# Nanobody changes at the surface of an HPt domain

The target is a histidine phosphotransfer (HPt) domain-containing protein from Gammaproteobacteria. The site spans a loop and neighbouring helices, and the binder is a 118-residue nanobody.

Target: MNTLPARSRSSALFDANRLPQELESDEQALLQSLHEHYQSHISAIILALQKAINIDQNLAGAASLAHSVRASSISIGARRVAELMAELETHSERGDSQTCQQLLAQLEEAWPATCQAMREALM

Starting nanobody: QVQLVESGGGLVQPGGSLRLSCVDSRSDFDALMKNWYRQAPGKERELVAALLLFGPTYYADSVKGRFTISRDNAKNTVYLQMRDLKPEDTAVYYCNLIIVGDRVTRPWGQGTQVTVSS

Modelled complex:
Amino acid sequence: MNTLPARSRSSALFDANRLPQELESDEQALLQSLHEHYQSHISAIILALQKAINIDQNLAGAASLAHSVRASSISIGARRVAELMAELETHSERGDSQTCQQLLAQLEEAWPATCQAMREALM
Amino acid sequence: QVQLVESGGGLVQPGGSLRLSCVDSRSDFDALMKNWYRQAPGKERELVAALLLFGPTYYADSVKGRFTISRDNAKNTVYLQMRDLKPEDTAVYYCNLIIVGDRVTRPWGQGTQVTVSS
Repeated sequence: MNTLPARSRSSALFDANRLPQELESDEQALLQSLHEHYQSHISAIILALQKAINIDQNLAGAASLAHSVRASSISIGARRVAELMAELETHSERGDSQTCQQLLAQLEEAWPATCQAMREALM
Repeated sequence: QVQLVESGGGLVQPGGSLRLSCVDSRSDFDALMKNWYRQAPGKERELVAALLLFGPTYYADSVKGRFTISRDNAKNTVYLQMRDLKPEDTAVYYCNLIIVGDRVTRPWGQGTQVTVSS
């Protein structure tokens, strides 16, 4: 069960207060398209992480996957995803399979809420 | 603080080519989009091309197939390669960035003039 307050959880997931302001209509449409593209990409990365960690025992592959999306998650404001990917990268490099499984479960829990927070902030 | 300097404009004949450059003085720059705009006399500034985070590009219909946006991260530079230029492309061209957490109006640089005339 989540122990964080709902408002605190939302801010930790996605920093809506940092969205750009005063965008023209075509810039706003591109921003929405960018967030949709990010969500599709991270969803695919999570599936690949599930396979690498839970099925293939390929922690080198898991580290590479987590690394590939850290910077973009920071840039887009997906704070919790960025934190979890950084931890996944570190523990995958160390070969700590049990911790990687726990971090993946946390990522799977946080991801739908992150997507919802993004949709609400962009409306 | 963001400092963007546009260059590469000039006078060119119809059908000619130019490459515009936009240098960002910061080396560790995070941007959601890196954009080129243009403003012809008496017209509103319009978005011409965008390079989005993760690599996708956007082009206005009037330039699609003729213009290409790209970047060189080692030089902190965004390019606009313009080919098959037309008199309608005559404008001052500006670059600008859309950044997470940018709460200040986005200052425009001086731009670079592109003039296409026979």

Numbering runs sequentially along each chain rather than following an antibody scheme. All structures and binding effects here are computed, not measured.

Initially, the nanobody's CDR1 and CDR2 lie against the target's helical L30, L31, L34, H37 and Y38, while CDR3 reaches target R18, P20 and L23. Each round is compared with the baseline, the best design so far.

## Round 1: L53V and I99W

Together, L53V and I99W are predicted to weaken binding sharply. Binder L53 packs against target L34 and S75, whereas I99 only grazes target P20. The variant has no reliable pose, so shorter reach at 53 and added bulk at 99 are both possible causes.

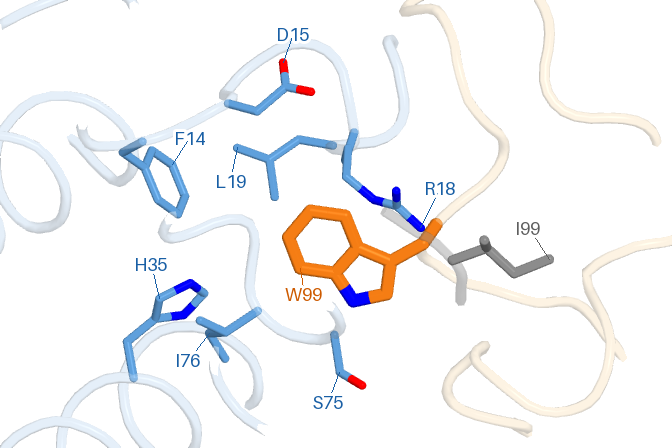
I99W near target R18, L19 and H35, with the old side chain gray, the new one orange and target residues blue. Only one of the repeated predictions is pictured each time, with dashes for its possible hydrogen bonds; some don't hold up in repeat predictions, and the text doesn't count them.

## Round 2: F54L and D102A

With F54L and D102A, predicted affinity increases. In CDR2, leucine keeps the phenylalanine's contacts with target H37, Y38 and S72, trading L34 for H41. Binder position 102 stays peripheral, but its neighbour R103 gains a salt bridge to target E22, perhaps helped by the removal of a nearby negative charge. Both changes enter the baseline, their contributions unresolved.

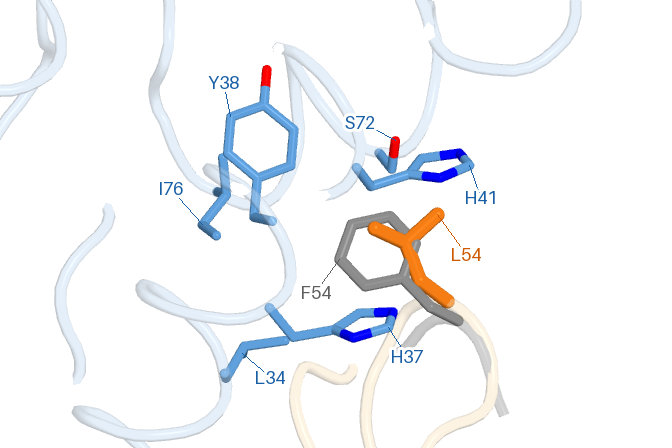
F54L among target L34, H37, Y38, H41 and S72.

## Round 3: L52P and A102I

L52P with A102I is predicted to be strongly deleterious, leaving no dependable pose. Binder L52 rests on target L30 and L34, while A102 hardly meets the target. Proline could both remove hydrophobic packing and distort CDR2.

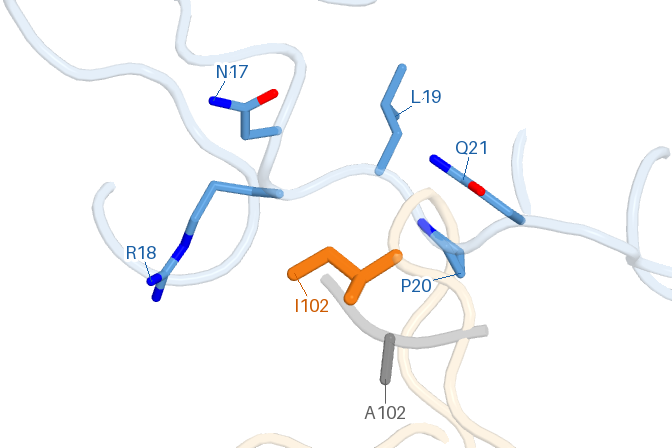
A102I, overlaid on the earlier pose, near target P20 and Q21.

## Round 4: D30E and L53H

Combining D30E and L53H greatly decreases predicted affinity. Binder D30 only brushes target R18 and S75, but L53 packs against target L34 and S72. A polar histidine may suit that leucine contact poorly, although the variant's pose is too uncertain to tell.

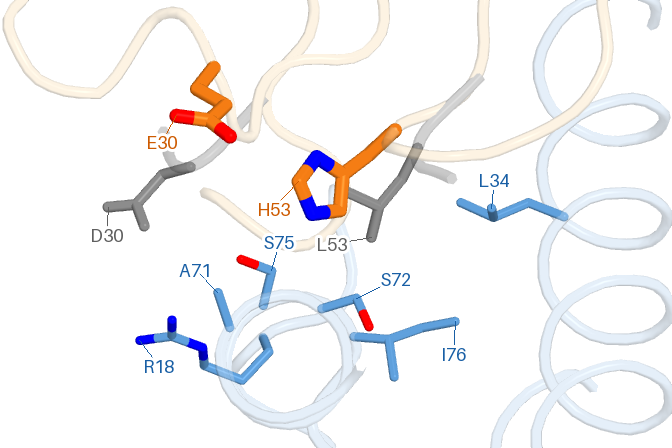
L53H and D30E, overlaid on the earlier pose, with target R18, L34, S72 and S75.

## Round 5: L32R and P56V

The L32R and P56V variant is predicted to bind much worse, and cannot be placed reliably. Binder L32 sits against target P20, L34 and S75, a largely nonpolar patch where a charge would probably be costly. The second change also alters the residue resting on target H37.

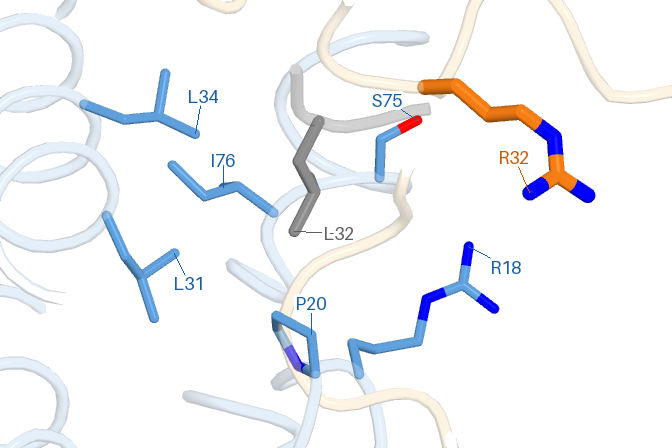
L32R, overlaid on the earlier pose, near target P20, L34 and S75.

## Round 6: L52S and R106Y

Predicted affinity falls steeply with L52S and R106Y, and no credible pose emerges. Binder R106 has no consistent target contact in the baseline, so suspicion falls on position 52, where a small, polar serine cannot cover target L30 and L34 as leucine does.

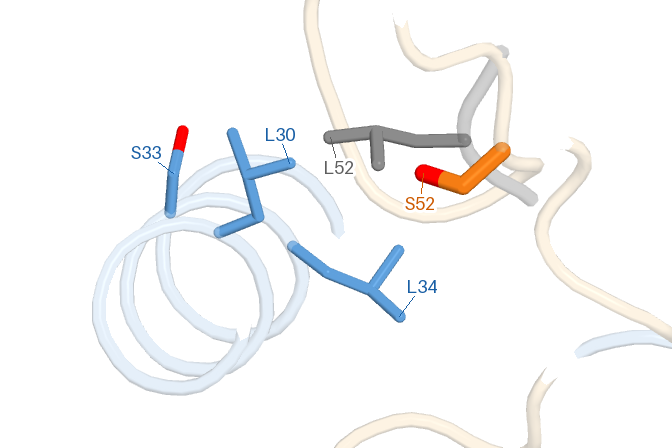
L52S, overlaid on the earlier pose, beside target L30, S33 and L34.

## Round 7: F29Y and R103E

F29Y and R103E are predicted to weaken binding. Binder position 29 loses its backbone hydrogen bond to target S75, and position 103 its salt bridge to target E22, which glutamate would be expected to repel. Binder V104 gains packing on target P20, but I98 loses target L23.

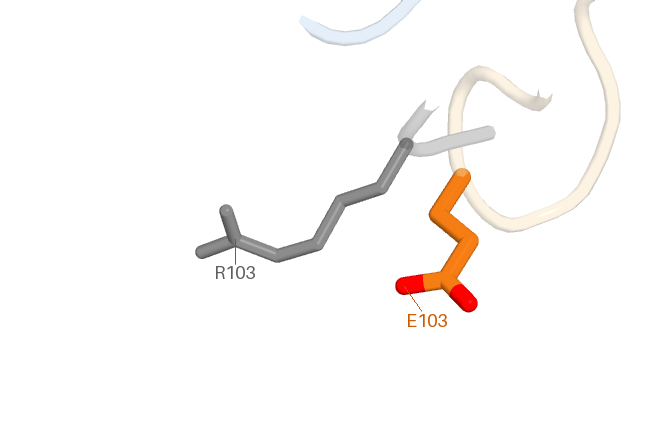
R103E, with the old binder overlaid on the new pose and no target residue close enough to draw.

## Round 8: L53P and R103S

Pairing L53P with R103S is predicted to be highly deleterious. The pose becomes uncertain, but both changes remove side chains that engage the target: the leucine against L34 and S72, and the arginine paired with E22.

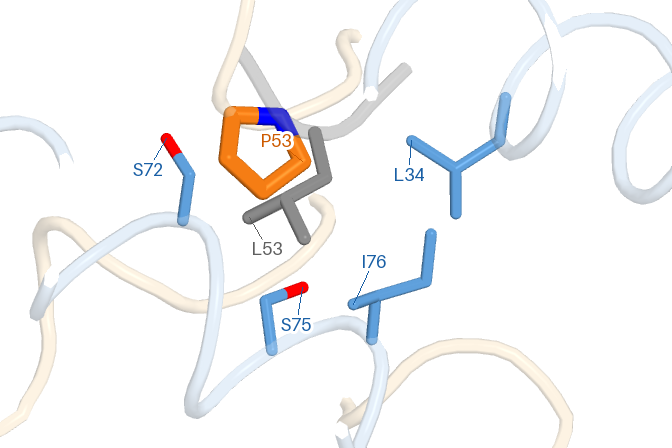
L53P near target L34, S72 and S75.

## Round 9: L52F and P56V

L52F plus P56V brings a large decrease in predicted affinity, without a trustworthy pose. Phenylalanine is hydrophobic like the leucine it replaces, so shape may matter against target L30 and L34. Losing the proline beside target H37 could equally be responsible.

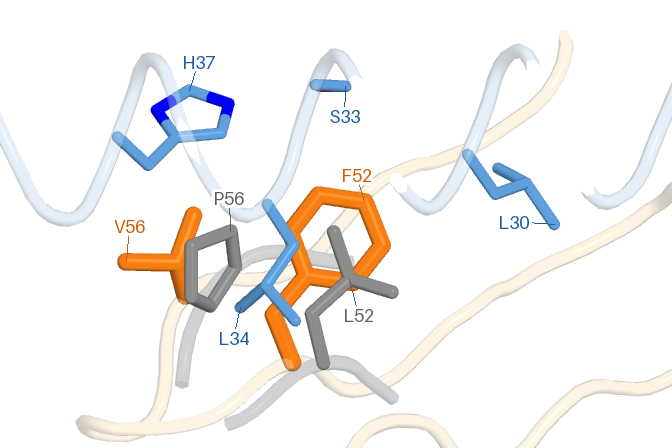
L52F and P56V facing target L30, S33, L34 and H37.

## Round 10: A50F and V104L

With A50F and V104L, the nanobody is predicted to bind far worse. Binder A50 lies just within reach of target L30, and V104 skims target Q21, E22 and L23. Larger side chains may crowd these gaps, though no reliable pose shows this.

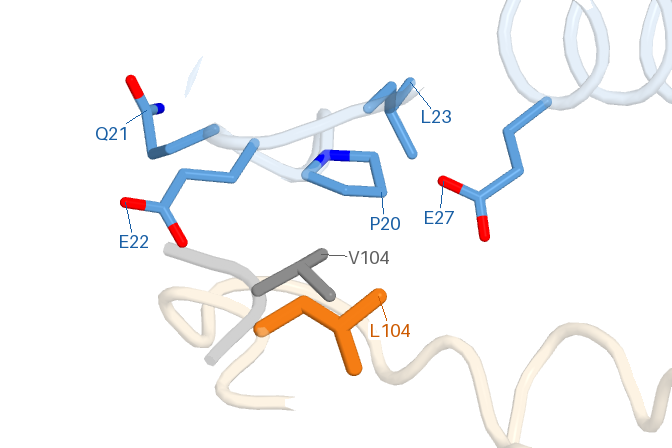
V104L beside target Q21, E22 and L23.

## Round 11: V100Y and A102I

V100Y and A102I are predicted to be neutral, so the baseline stays. Tyrosine keeps target R18, exchanges S75 for L19, I76 and G77, and hydrogen-bonds to H35, while binder I102 makes no lasting contact. A broader footprint evidently need not raise predicted affinity. The tolerance of A102I here also points toward L52P as the problem in round 3.

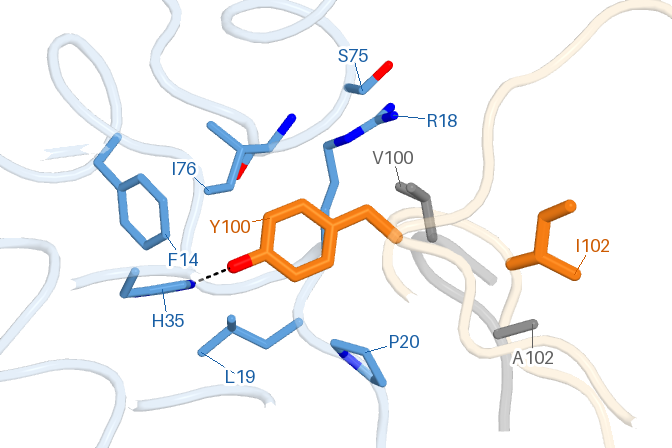
V100Y and A102I with target R18, L19, H35 and I76.

## Round 12: D28V, M33L, V100A and V104P

As a set, D28V, M33L, V100A and V104P are predicted to strengthen binding. Binder position 28 remains out of contact, L33 keeps target L30 but loses L31, and A100 largely withdraws from target R18 and S75.

Meanwhile, binder P104 packs on target L23, L52 adds target S33, and A102 forms a backbone-to-backbone hydrogen bond with target Q21. Proline may steady CDR3 against the target loop, but no change is tested alone. All four carry forward.

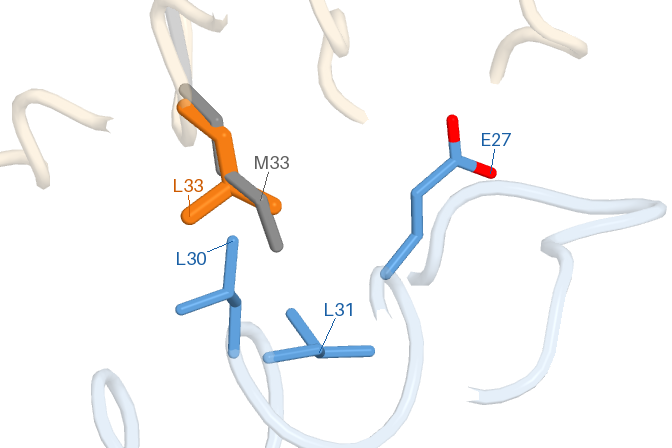
M33L near target E27, L30 and L31.

## Round 13: L32P, L54M, G101D and R103T

Introducing L32P, L54M, G101D and R103T sharply lowers predicted affinity and leaves the pose unresolved. All four positions engage the target: L32 at P20, L34 and S75; L54 at Y38, H41 and S72; G101 at the R18 backbone; and R103 at E22. No single cause can be assigned.

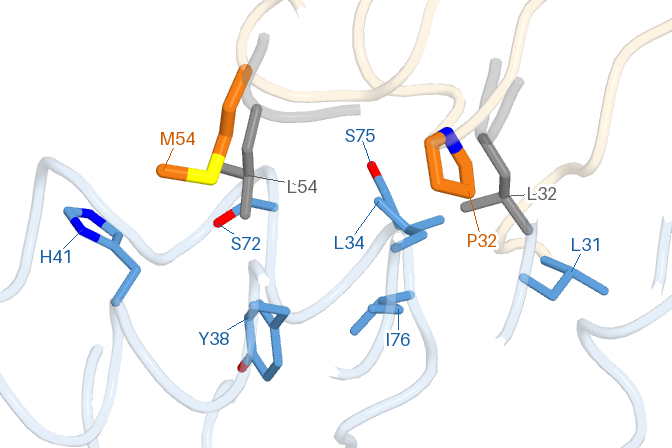
L32P and L54M with target L34, Y38, H41, S72 and S75.

## Round 14: I98L and G101P

I98L with G101P is predicted to be deleterious. Binder L98 keeps target P20 and L23 and adds L31, but the backbone hydrogen bonds from binder 101 to target R18 and from binder 102 to target Q21 disappear. Proline, which lacks an amide hydrogen and restricts the backbone, is a plausible cause. Binder L32 and L33 gain packing on target L31, while L32 loses target P20 and L54 loses target H41.

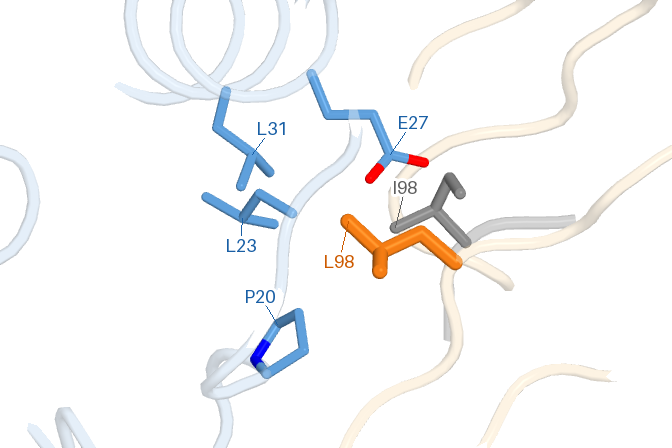
I98L among target P20, L23, E27 and L31.

## Round 15: L33M and P56Y

L33M and P56Y leave predicted affinity essentially unchanged, and neither is kept. Methionine regains target L31, tyrosine packs on target H37 as proline does, and binder L52 loses target S33. Proline therefore seems dispensable at 56.

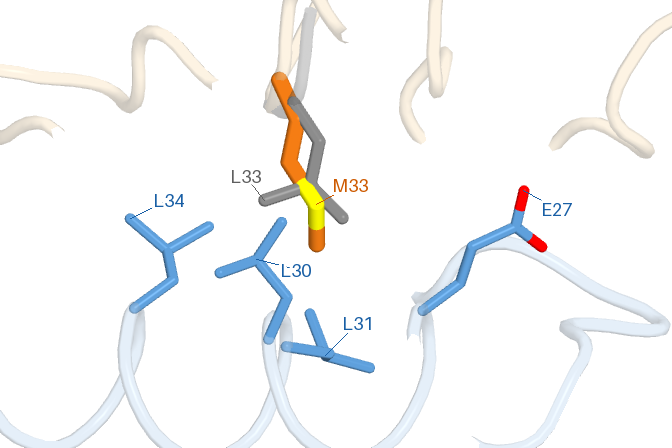
L33M beside target L30, L31 and L34.

## Round 16: D30S, L33N, A50G and A102M

The combination of D30S, L33N, A50G and A102M is predicted to weaken binding greatly. Binder L33 and A50 both pack on target L30, which asparagine and glycine would probably cover poorly. Changes also fall beside target S75 and Q21, and without a dependable pose their effects cannot be separated.

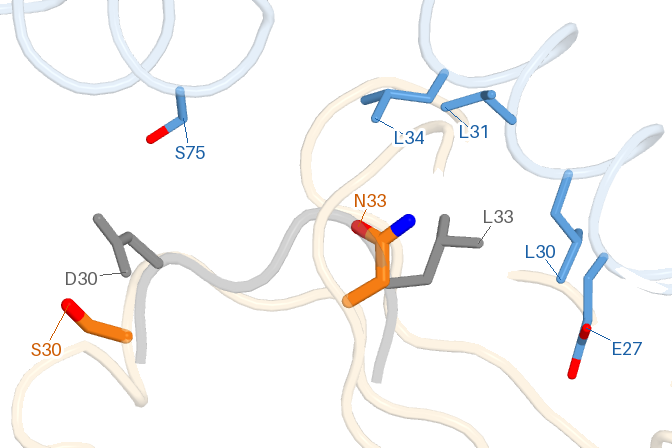
L33N and D30S, overlaid on the earlier pose, near target L30, L31 and S75.

## Round 17: A50M and L52S

For A50M and L52S, predicted affinity drops heavily and the pose is again unreliable. Methionine adds bulk where binder A50 already meets target L30, while serine removes the leucine lying on target S33 and L34. Both positions may need a close fit to this helix.

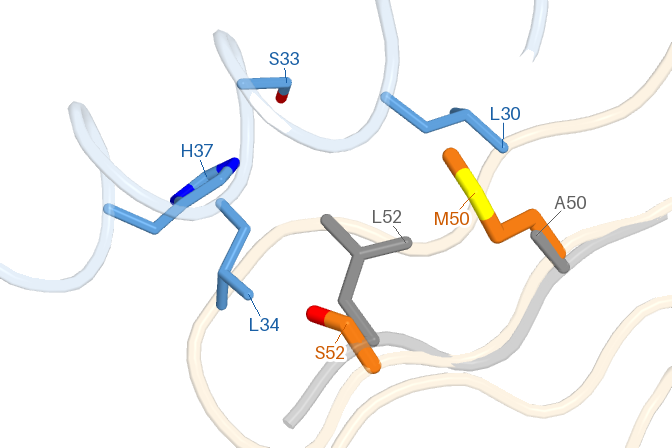
L52S and A50M, overlaid on the earlier pose, facing target L30, S33 and L34.

## Round 18: A31V and Y58K

A31V and Y58K are predicted to be beneficial, and both are kept. Binder position 31 stays out of contact, and K58 packs on target L30 as tyrosine does, presumably through its hydrocarbon stem. Binder D30 gains a hydrogen bond to target S75, and framework Y37 gains packing on target E27. The contacts at the changed positions do not themselves explain the gain.

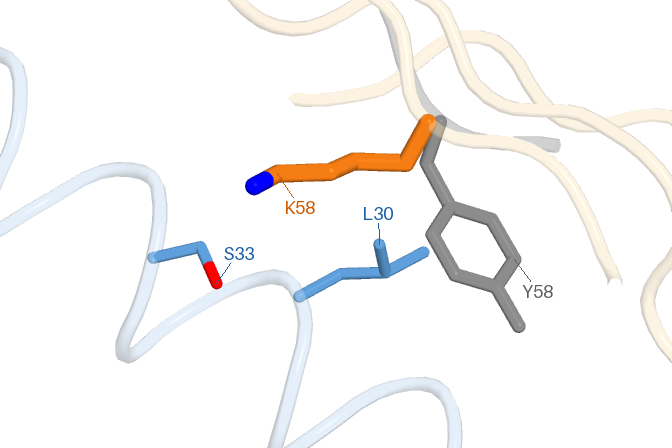
Y58K near target L30 and S33.

## The resulting design

The best design carries D28V, A31V, M33L, F54L, Y58K, V100A, D102A and V104P. It is predicted to bind far better than the starting nanobody, with a confidently modelled interface.

Final nanobody: QVQLVESGGGLVQPGGSLRLSCVDSRSVFDVLLKNWYRQAPGKERELVAALLLLGPTKYADSVKGRFTISRDNAKNTVYLQMRDLKPEDTAVYYCNLIIAGARPTRPWGQGTQVTVSS

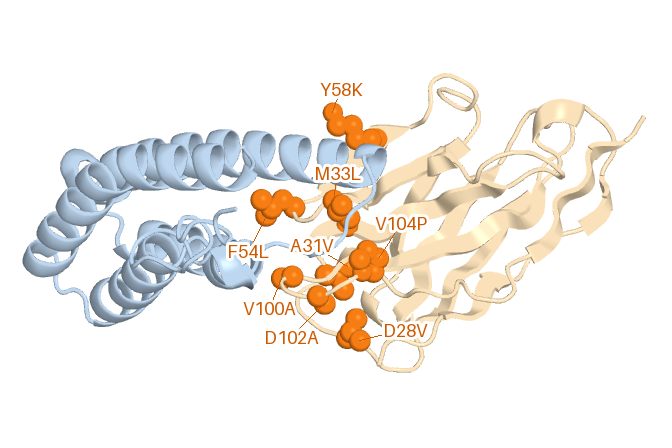
The whole complex, with the target pale blue, the binder pale orange and side chains that differ from the start as orange spheres.

## What the predictions favor

The predictions favor aliphatic side chains around target L30 and L34: leucine at binder 32, 52 and 53, leucine or methionine at 33, and a small alanine at 50. Every variant altering 32, 50, 52 or 53 is predicted to bind much worse, although each includes other changes. Binder L54 extends this surface to target H37, Y38 and H41.

Along the target loop, they favor I98 and P104 packing on target L23, with G101 and A102 hydrogen-bonding to the backbone of target R18 and Q21. Complementary charges surround this core in the final model: binder R103 with target E22, R106 with target E27, and D30 with target R18.

The predictions argue against polar residues or prolines in the leucine cluster, extra bulk at binder 50, proline at 101 and loss of the arginine at 103. Binder positions 56, 100 and 102 appear more accommodating.